The target is a bAvd-like domain-containing protein, and the sequence shown may be just one domain of it. The site is largely helical, with a loop near the N-terminus alongside.

Target sequence: MEGKQDELFTGPTLQKIEDMMEYAYPVLQQFPKSEKFAMAADIKLVMDVMLEKAVEAQKKYFKKTTLQELDIANTKLQHYLRVAFRLRFVSMHKYEVWSKQLVEIGKLLGSWLNTVKANSKT

Starting binder, a nanobody (VHH): EVQLLESGGGEVQPGGSLRLSCAASGFTFSSYLMSWYRQAPGKQREWVSVILSDGSTVYAESVKGRFTISRDNAKNTLYLQMSSLRAEDTAVYYCAKGRAPNDLEPGYWGQGTLVTVKP

Here is the predicted structure of the unmutated complex.
Amino acid sequence: MEGKQDELFTGPTLQKIEDMMEYAYPVLQQFPKSEKFAMAADIKLVMDVMLEKAVEAQKKYFKKTTLQELDIANTKLQHYLRVAFRLRFVSMHKYEVWSKQLVEIGKLLGSWLNTVKANSKT
Amino acid sequence: EVQLLESGGGEVQPGGSLRLSCAASGFTFSSYLMSWYRQAPGKQREWVSVILSDGSTVYAESVKGRFTISRDNAKNTLYLQMSSLRAEDTAVYYCAKGRAPNDLEPGYWGQGTLVTVKP
């Protein structure tokens, strides 16, 4: 993004997802080796869905289903993180930081979904 | 006609503070989420912060802890309190609204106000 004049617009939702992934990948590296191809991989797939749906939402005119799928993925990731914390794969500090980012993403998605569900309050 | 008029920009030393204002008219201000964006020379416009319809706030990681977005619905004014300013905060700052009340995608922009953080 920096250094380019006119290529890729990153809205707040996509930007927060990218920042969340940047935080999340080092945390996943600390999962037990037995989970690298299990829970850690499953979490990476959920984050990939979130990224995909965020990009899709910026490109599509009709985006209700895309935003619903993104919101579901964000919620699923919150549950994975809670389970990972309870299994002690994630420290309390890292859990708090990562969870807060997901909550912030959820707030942005809720706002966006209200726009498409309200179908014009003007 | 939708109008968004930013003010409060200027020159400041590193570590200093500024408060930006955005006077809004031509729409029901209290119904819309409002955002700040910024554009440094030679760079793309980037999102800084949003205040949502329910009053909750979200920040870009680069400004979190240093900037505070707020609004006064009685005055139709959006604010950005900036503190602990750094050279990389130098940019033209824009307030933005979407075409629909909770739309995060900007549809309308102000003219911008320049913030310069001098070494």
């Amino acid at each position: 993004m920096e250094g380019k004049q006119d290529e890729l617009f990153t809205g707040p939702t996509l930007q927060k997802i990218e920042d969340m992934m940047e935080y999340a990948y080092p945390v996943l590296q600390q999962f037990p080796k037995s989970e690298k191809f299990a829970m850690a991989a499953d979490i990476k797939l959920v984050m990939d869905v979130m990224l995909e749906k965020a990009v899709e939402a910026q490109k599509k005119y009709f985006k209700k289903t895309t935003l619903q799928e993104l919101d579901i993925a964000n919620t699923k990731l919150q549950h994975y993180l809670r389970v990972a914390f309870r299994l002690r794969f994630v420290s309390m500090h890292k859990y708090e930081v990562w969870s807060k980012q997901l909550v912030e993403i959820g707030k942005l998605l809720g706002s966006w979904l209200n726009t498409v569900k309200a179908n014009s309050k003007t | 006609e939708v109008q968004l008029l930013e003010s409060g920009g200027g020159e400041v030393q590193p570590g200093g503070s500024l408060r930006l204002s955005c006077a809004a008219s031509g729409f029901t201000f209290s119904s819309y989420l409002m955002s700040w964006y910024r554009q440094a020379p030679g760079k793309q416009r980037e999102w800084v912060s949003v205040i949502l319809s329910d009053g909750s706030t979200v920040y870009a990681e680069s400004v979190k802890g240093r900037f505070t977005i707020s609004r006064d619905n009685a005055k139709n004014t959006l604010y950005l309190q900036m503190s602990s300013l750094r050279a990389e905060d130098t940019a033209v700052y824009y307030c933005a609204k979407g075409r629909a009340p909770n739309d995060l995608e900007p549809g309308y922009w102000g003219q911008g106000t320049l913030v310069t953080v001098k070494p």

The site takes in the target's loop from Leu8 to Gly11, helical residues from Pro12 to Asp19 and from Gln101 to Asn119, and Gln58. Numbering runs sequentially along each chain, not by an antibody scheme. Every structure and outcome here is computed, and none comes from a binding measurement. Each variant is compared with the parent, meaning the best design so far, and substitutions are always in the binder.

What does V50Y do in CDR2?

Prediction: It ranks far worse than the parent. The binder's Val50 only grazes target Leu108, and with tyrosine the model finds no reliable pose. A large ring may not fit there.

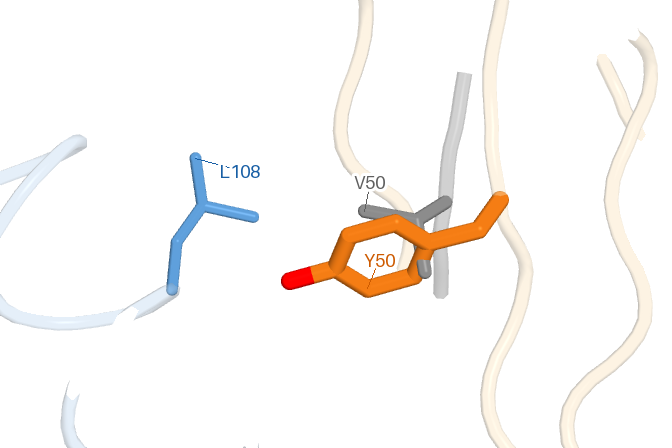
V50Y beside target Leu108, with the old side chain in gray, the new one in orange and the target in blue. Only one of the repeated predictions is pictured each time, with dashes for its possible hydrogen bonds; the text counts only contacts that most of the models share.

How does D103W fare in CDR3?

Prediction: It is severely damaging. The binder's Asp103 hydrogen bonds to target Trp112 and rests against Thr115, to which its backbone also bonds. The variant cannot be placed with confidence, perhaps because tryptophan is too bulky here.

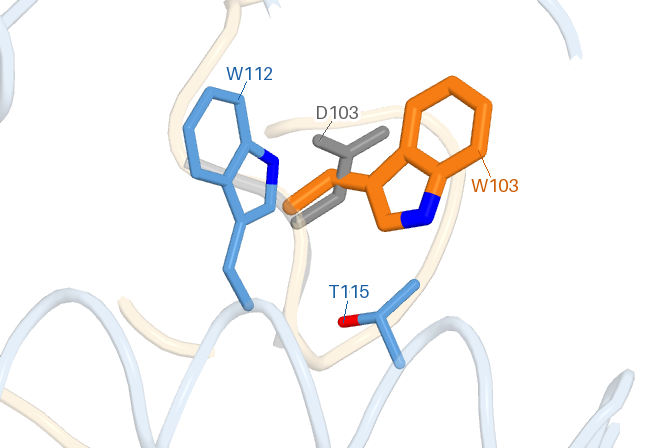
D103W laid onto the parent's pose, with target Trp112 and Thr115.

What happens with Y59D in CDR2?

Prediction: It is tolerated, ranking about level, and the parent stays. Either residue hydrogen bonds to target Lys16 through its backbone, which suggests the ring is dispensable. New contacts from binder Gln44 to target Thr10 and binder Glu105 to target Trp112 bring no net gain.

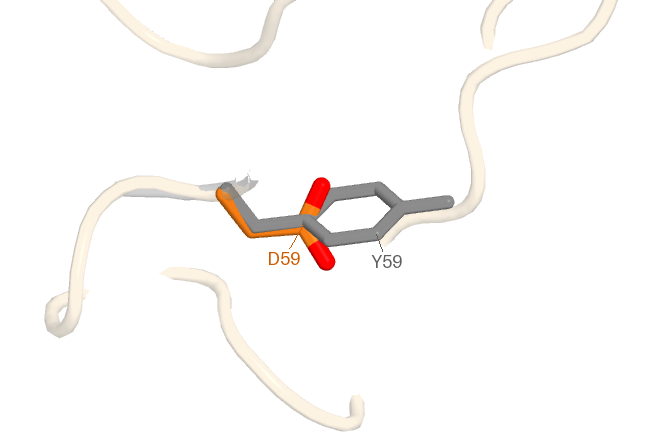
Y59D, with no target residue near enough to be drawn.

How does L104F affect CDR3?

Prediction: By the model, this variant is much less likely to bind. The binder's Leu104 lies against target Pro12 and Leu108, whereas phenylalanine yields no dependable pose. Both are hydrophobic, so size or shape is the likelier problem.

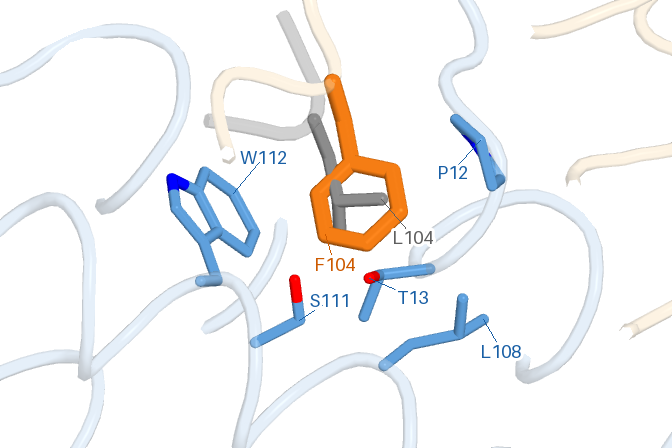
L104F with target Pro12, Thr13, Leu108, Ser111 and Trp112.

What about L104D at the same position?

Prediction: It is advantageous, and the variant becomes the parent. The binder's Asp104 still touches target Pro12, trades Leu108 for Trp112, and adds a hydrogen bond to Thr13. A compact acidic group plausibly suits this spot at the start of a helix, where hydrogen-bond donors are available. Elsewhere, binder Trp47 gains contact with target Gln15 and binder Leu52 with target Ser111, while binder Asp103 loses its backbone bond to target Thr115.

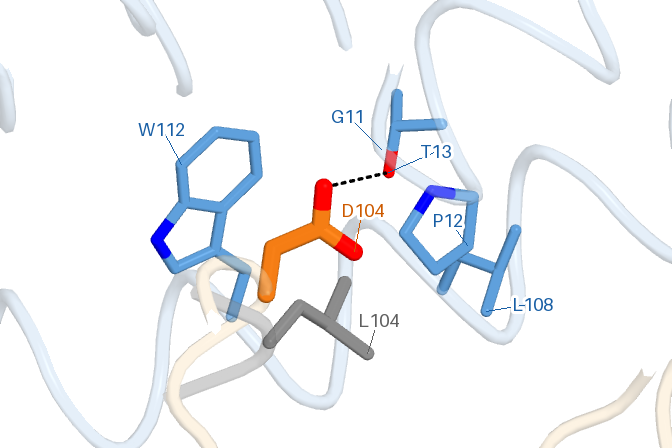
L104D with target Gly11, Pro12, Thr13, Leu108 and Trp112.

Where does D104Y rank against this parent?

Prediction: It ranks far worse. No trustworthy pose emerges once the binder gives up aspartate's contacts with target Pro12, Thr13 and Trp112. Tyrosine can hydrogen bond too, but its result and phenylalanine's both suggest too little room for a ring.

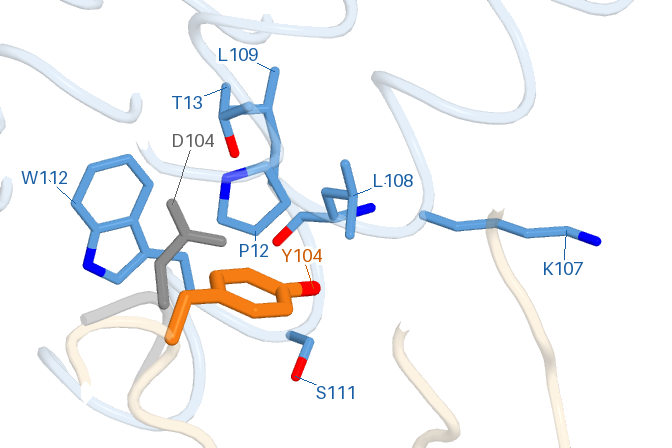
D104Y among target residues including Pro12, Thr13, Leu108 and Trp112.

What follows from L52S in CDR2?

Prediction: The substitution is damaging. Serine touches target Ser111 as leucine does, but the pose shifts. The binder's Val58 loses contact with target Lys16 and Glu104, and gains such as a hydrogen bond from binder Asp54 to target Asn114 do not compensate. Leucine's bulk may help seat CDR2.

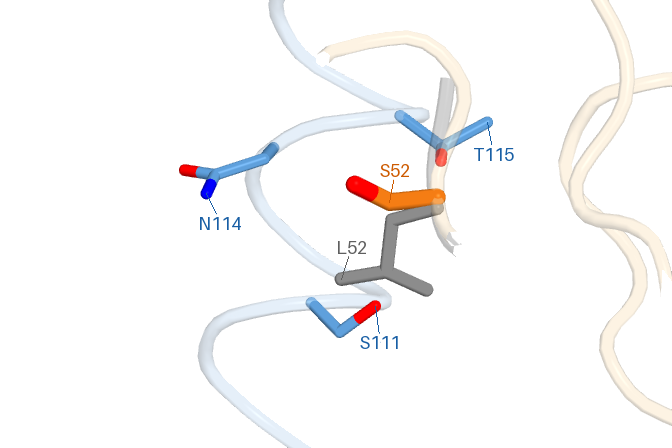
L52S with the parent laid onto the new pose, near target Ser111, Asn114 and Thr115.

How does Y59W compare with the parent?

Prediction: It ranks worse. This CDR2 position keeps its backbone hydrogen bond to target Lys16, while binder Lys64 exchanges one like-charged target neighbor, Lys16, for another, Lys100. The contacts do not clearly explain the decline.

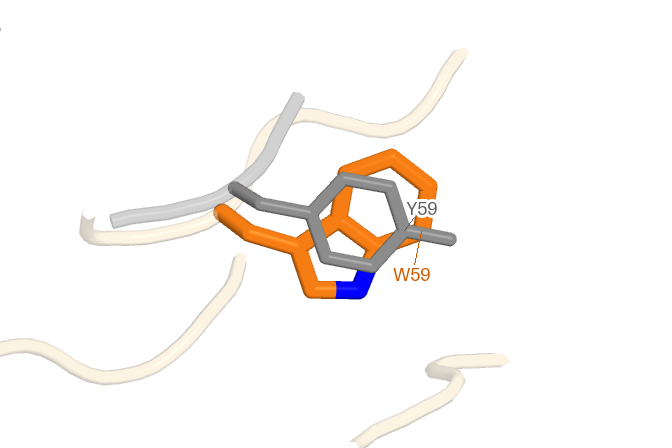
Y59W, with no target residue within drawing distance.

What is the effect of N102G in CDR3?

Prediction: The variant is more likely to bind, by the model, and becomes the parent. The binder's Asn102 touches and hydrogen bonds to target Ser111, whereas glycine keeps only the backbone bond to target Thr115. Lost contacts cannot account for a gain, but glycine may let the loop adopt a less strained shape.

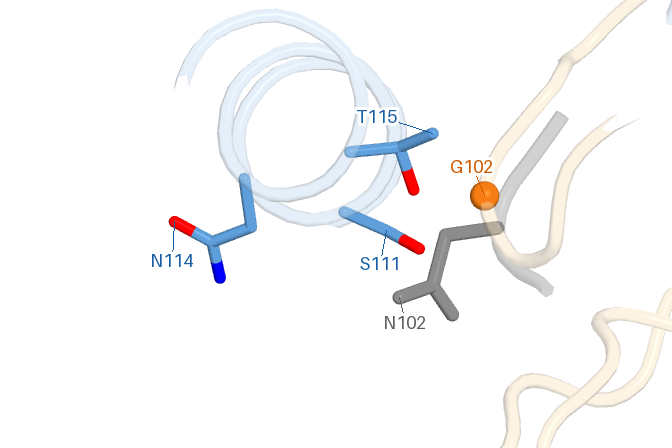
N102G with target Ser111, Asn114 and Thr115.

What does L33D do in CDR1?

Prediction: It ranks better and is carried forward. The binder's Leu33 hardly reaches target Ser111, but aspartate hydrogen bonds to it. Giving that serine a polar partner probably outweighs the loss of a salt bridge between binder Glu105 and target Lys63.

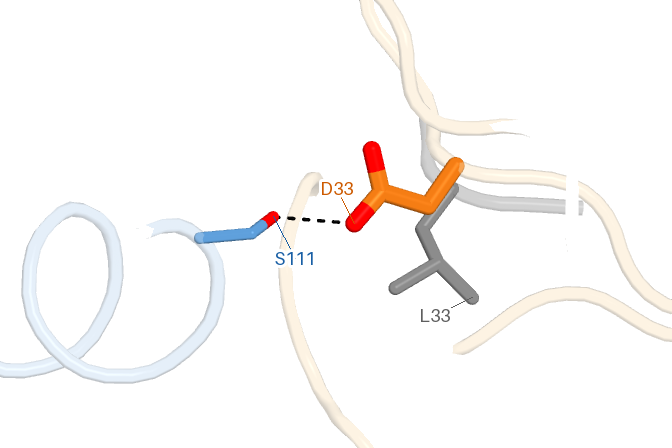
L33D beside target Ser111.

How does D103E fare in CDR3?

Prediction: It is tolerated, with no real change in rank, and is not kept. In this parent, binder Asp103 only brushes target Trp112 and Thr115, and glutamate does the same. The longer acid apparently finds no new partner.

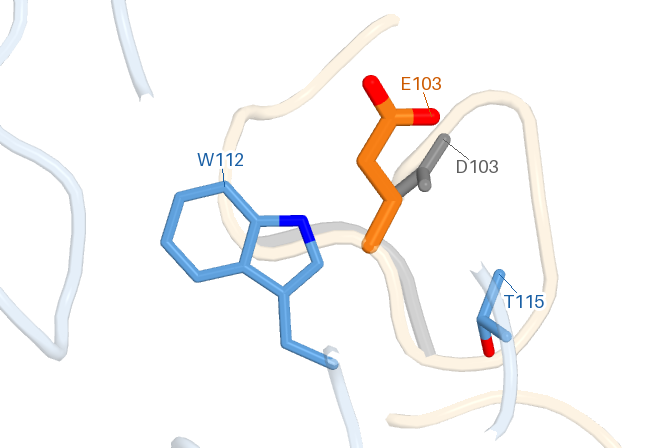
D103E with target Trp112 and Thr115.

And what of D103Q, which removes the charge?

Prediction: It ranks about the same, so the parent stays. Glutamine makes equally marginal contact with target Trp112 and Thr115, suggesting that a negative charge at binder position 103 matters little in this parent.

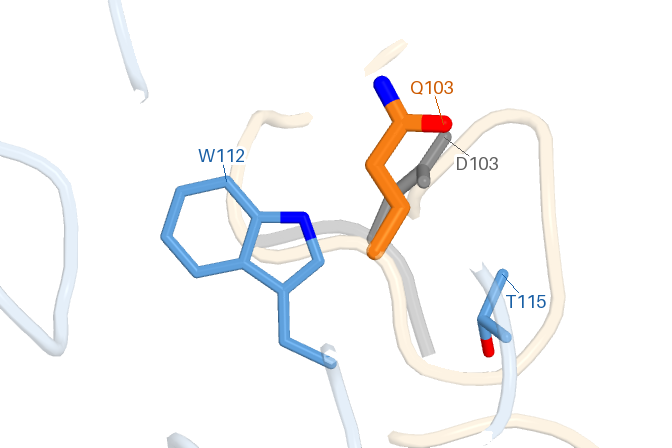
D103Q with target Trp112 and Thr115.

What happens with V58W in CDR2?

Prediction: It is highly damaging. The binder's Val58 nestles among target Lys16, Glu104 and Leu108, and the tryptophan variant has no convincing pose. A space between helices that suits valine probably cannot hold so large a side chain.

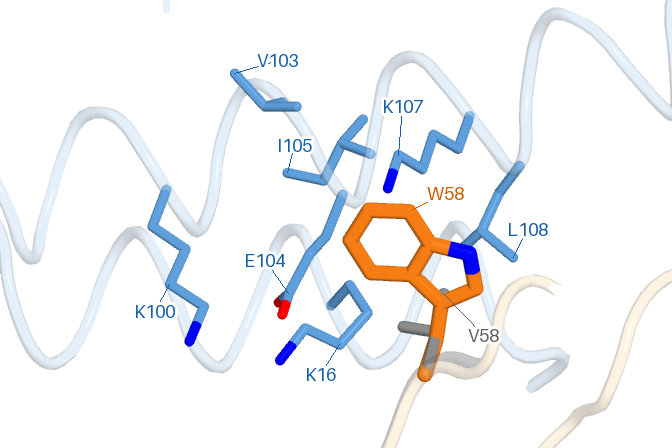
V58W laid onto the parent's pose, among target residues including Lys16, Glu104 and Leu108.

Where does G102E in CDR3 rank?

Prediction: It ranks worse than the parent. In place of glycine's backbone bond to target Thr115, glutamate contacts target Gly11, Pro12, Thr13 and Trp112, hydrogen bonding to Thr13 in a shifted pose. Meanwhile binder Asp104 loses its contact with target Pro12 and its bond to the Thr13 backbone. The new acid may be competing for a spot that Asp104 fills better.

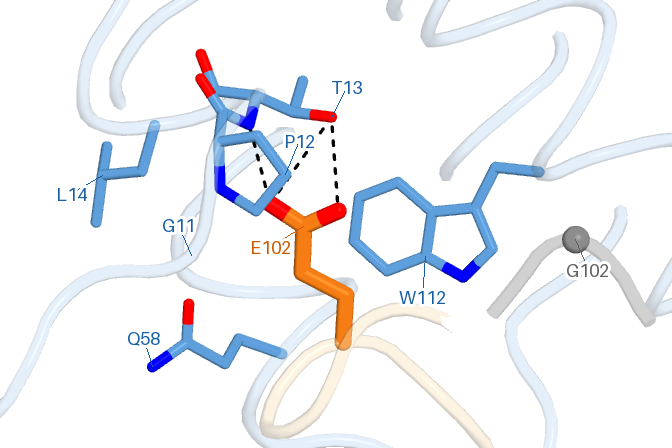
G102E with the parent laid onto the new pose, near target residues including Gly11, Pro12, Thr13 and Trp112.

How does P101R affect CDR3?

Prediction: The model makes this variant far less likely to bind and cannot place it reliably. The binder's Pro101 scarcely meets target Thr115, so direct contacts explain little. Proline may shape the loop, or arginine may crowd the target.

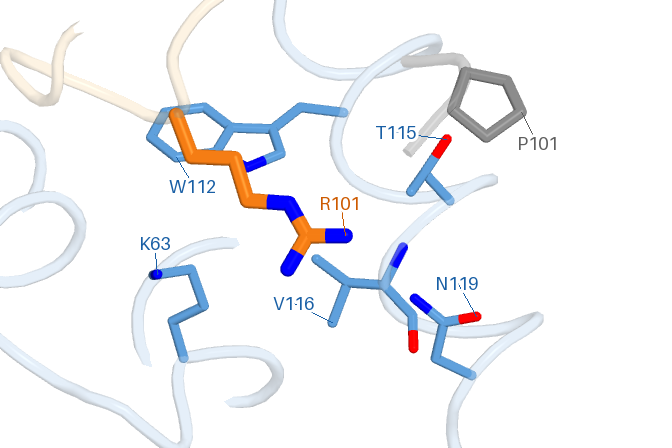
P101R laid onto the parent's pose, with target Lys63, Trp112, Thr115, Val116 and Asn119.

What does G102N, a return to the starting residue, do?

Prediction: It is strongly damaging. Asparagine keeps the backbone bond to target Thr115 and adds hydrogen bonds to Ser111 and Thr115, while binder Glu61 loses its backbone bond to target Asp19. The local contacts do not explain so large a drop. Loop strain may return, and asparagine may now compete with binder Asp33 for target Ser111.

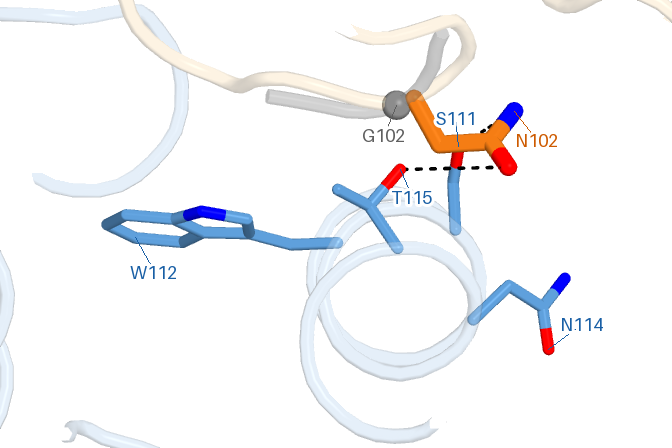
G102N with target Ser111, Trp112, Asn114 and Thr115.

The best design overall carries L33D/N102G/L104D. It ranks far better than the start, and its interface is predicted with confidence.

Final sequence: EVQLLESGGGEVQPGGSLRLSCAASGFTFSSYDMSWYRQAPGKQREWVSVILSDGSTVYAESVKGRFTISRDNAKNTLYLQMSSLRAEDTAVYYCAKGRAPGDDEPGYWGQGTLVTVKP

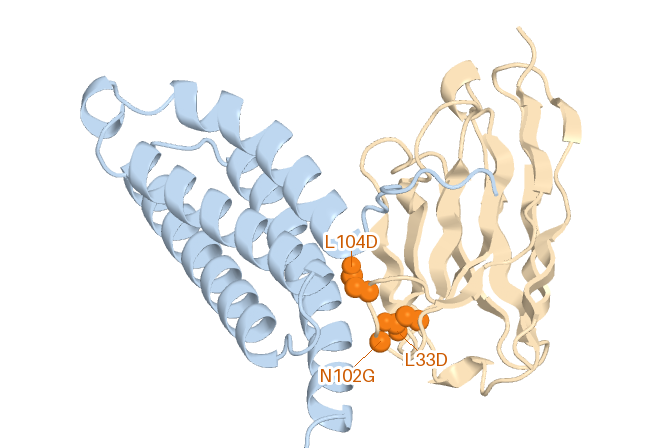
The whole final complex, with the target in pale blue, the binder in pale orange and the side chains changed by L33D/N102G/L104D as orange spheres.

Against this target, the predictions favor short polar side chains where a hydrogen-bond partner is in reach: binder Asp104 at target Thr13, next to Pro12 and Trp112, and binder Asp33 at target Ser111. At binder position 102 they favor glycine, whose backbone bonds to target Thr115.

Hydrophobic binder residues supply much of the modelled packing. A compact Val58 meets target Lys16, Glu104 and Leu108, and Leu52 is preferred to serine against target Lys107 and Ser111. The framework also contributes, though no variant tests it. Its Trp47 covers target Pro12, Gln15 and Lys16, its Trp109 meets target Phe9, and its Glu61 and Lys64 form salt bridges with target Lys16 and Glu104, respectively.

Binder positions 59 and 103 tolerate the polar replacements tried, but not tryptophan. The predictions also disfavor the aromatic rings tried at 50, 58 and 104, arginine in place of Pro101, and asparagine or glutamate at 102, even though those last residues add hydrogen bonds.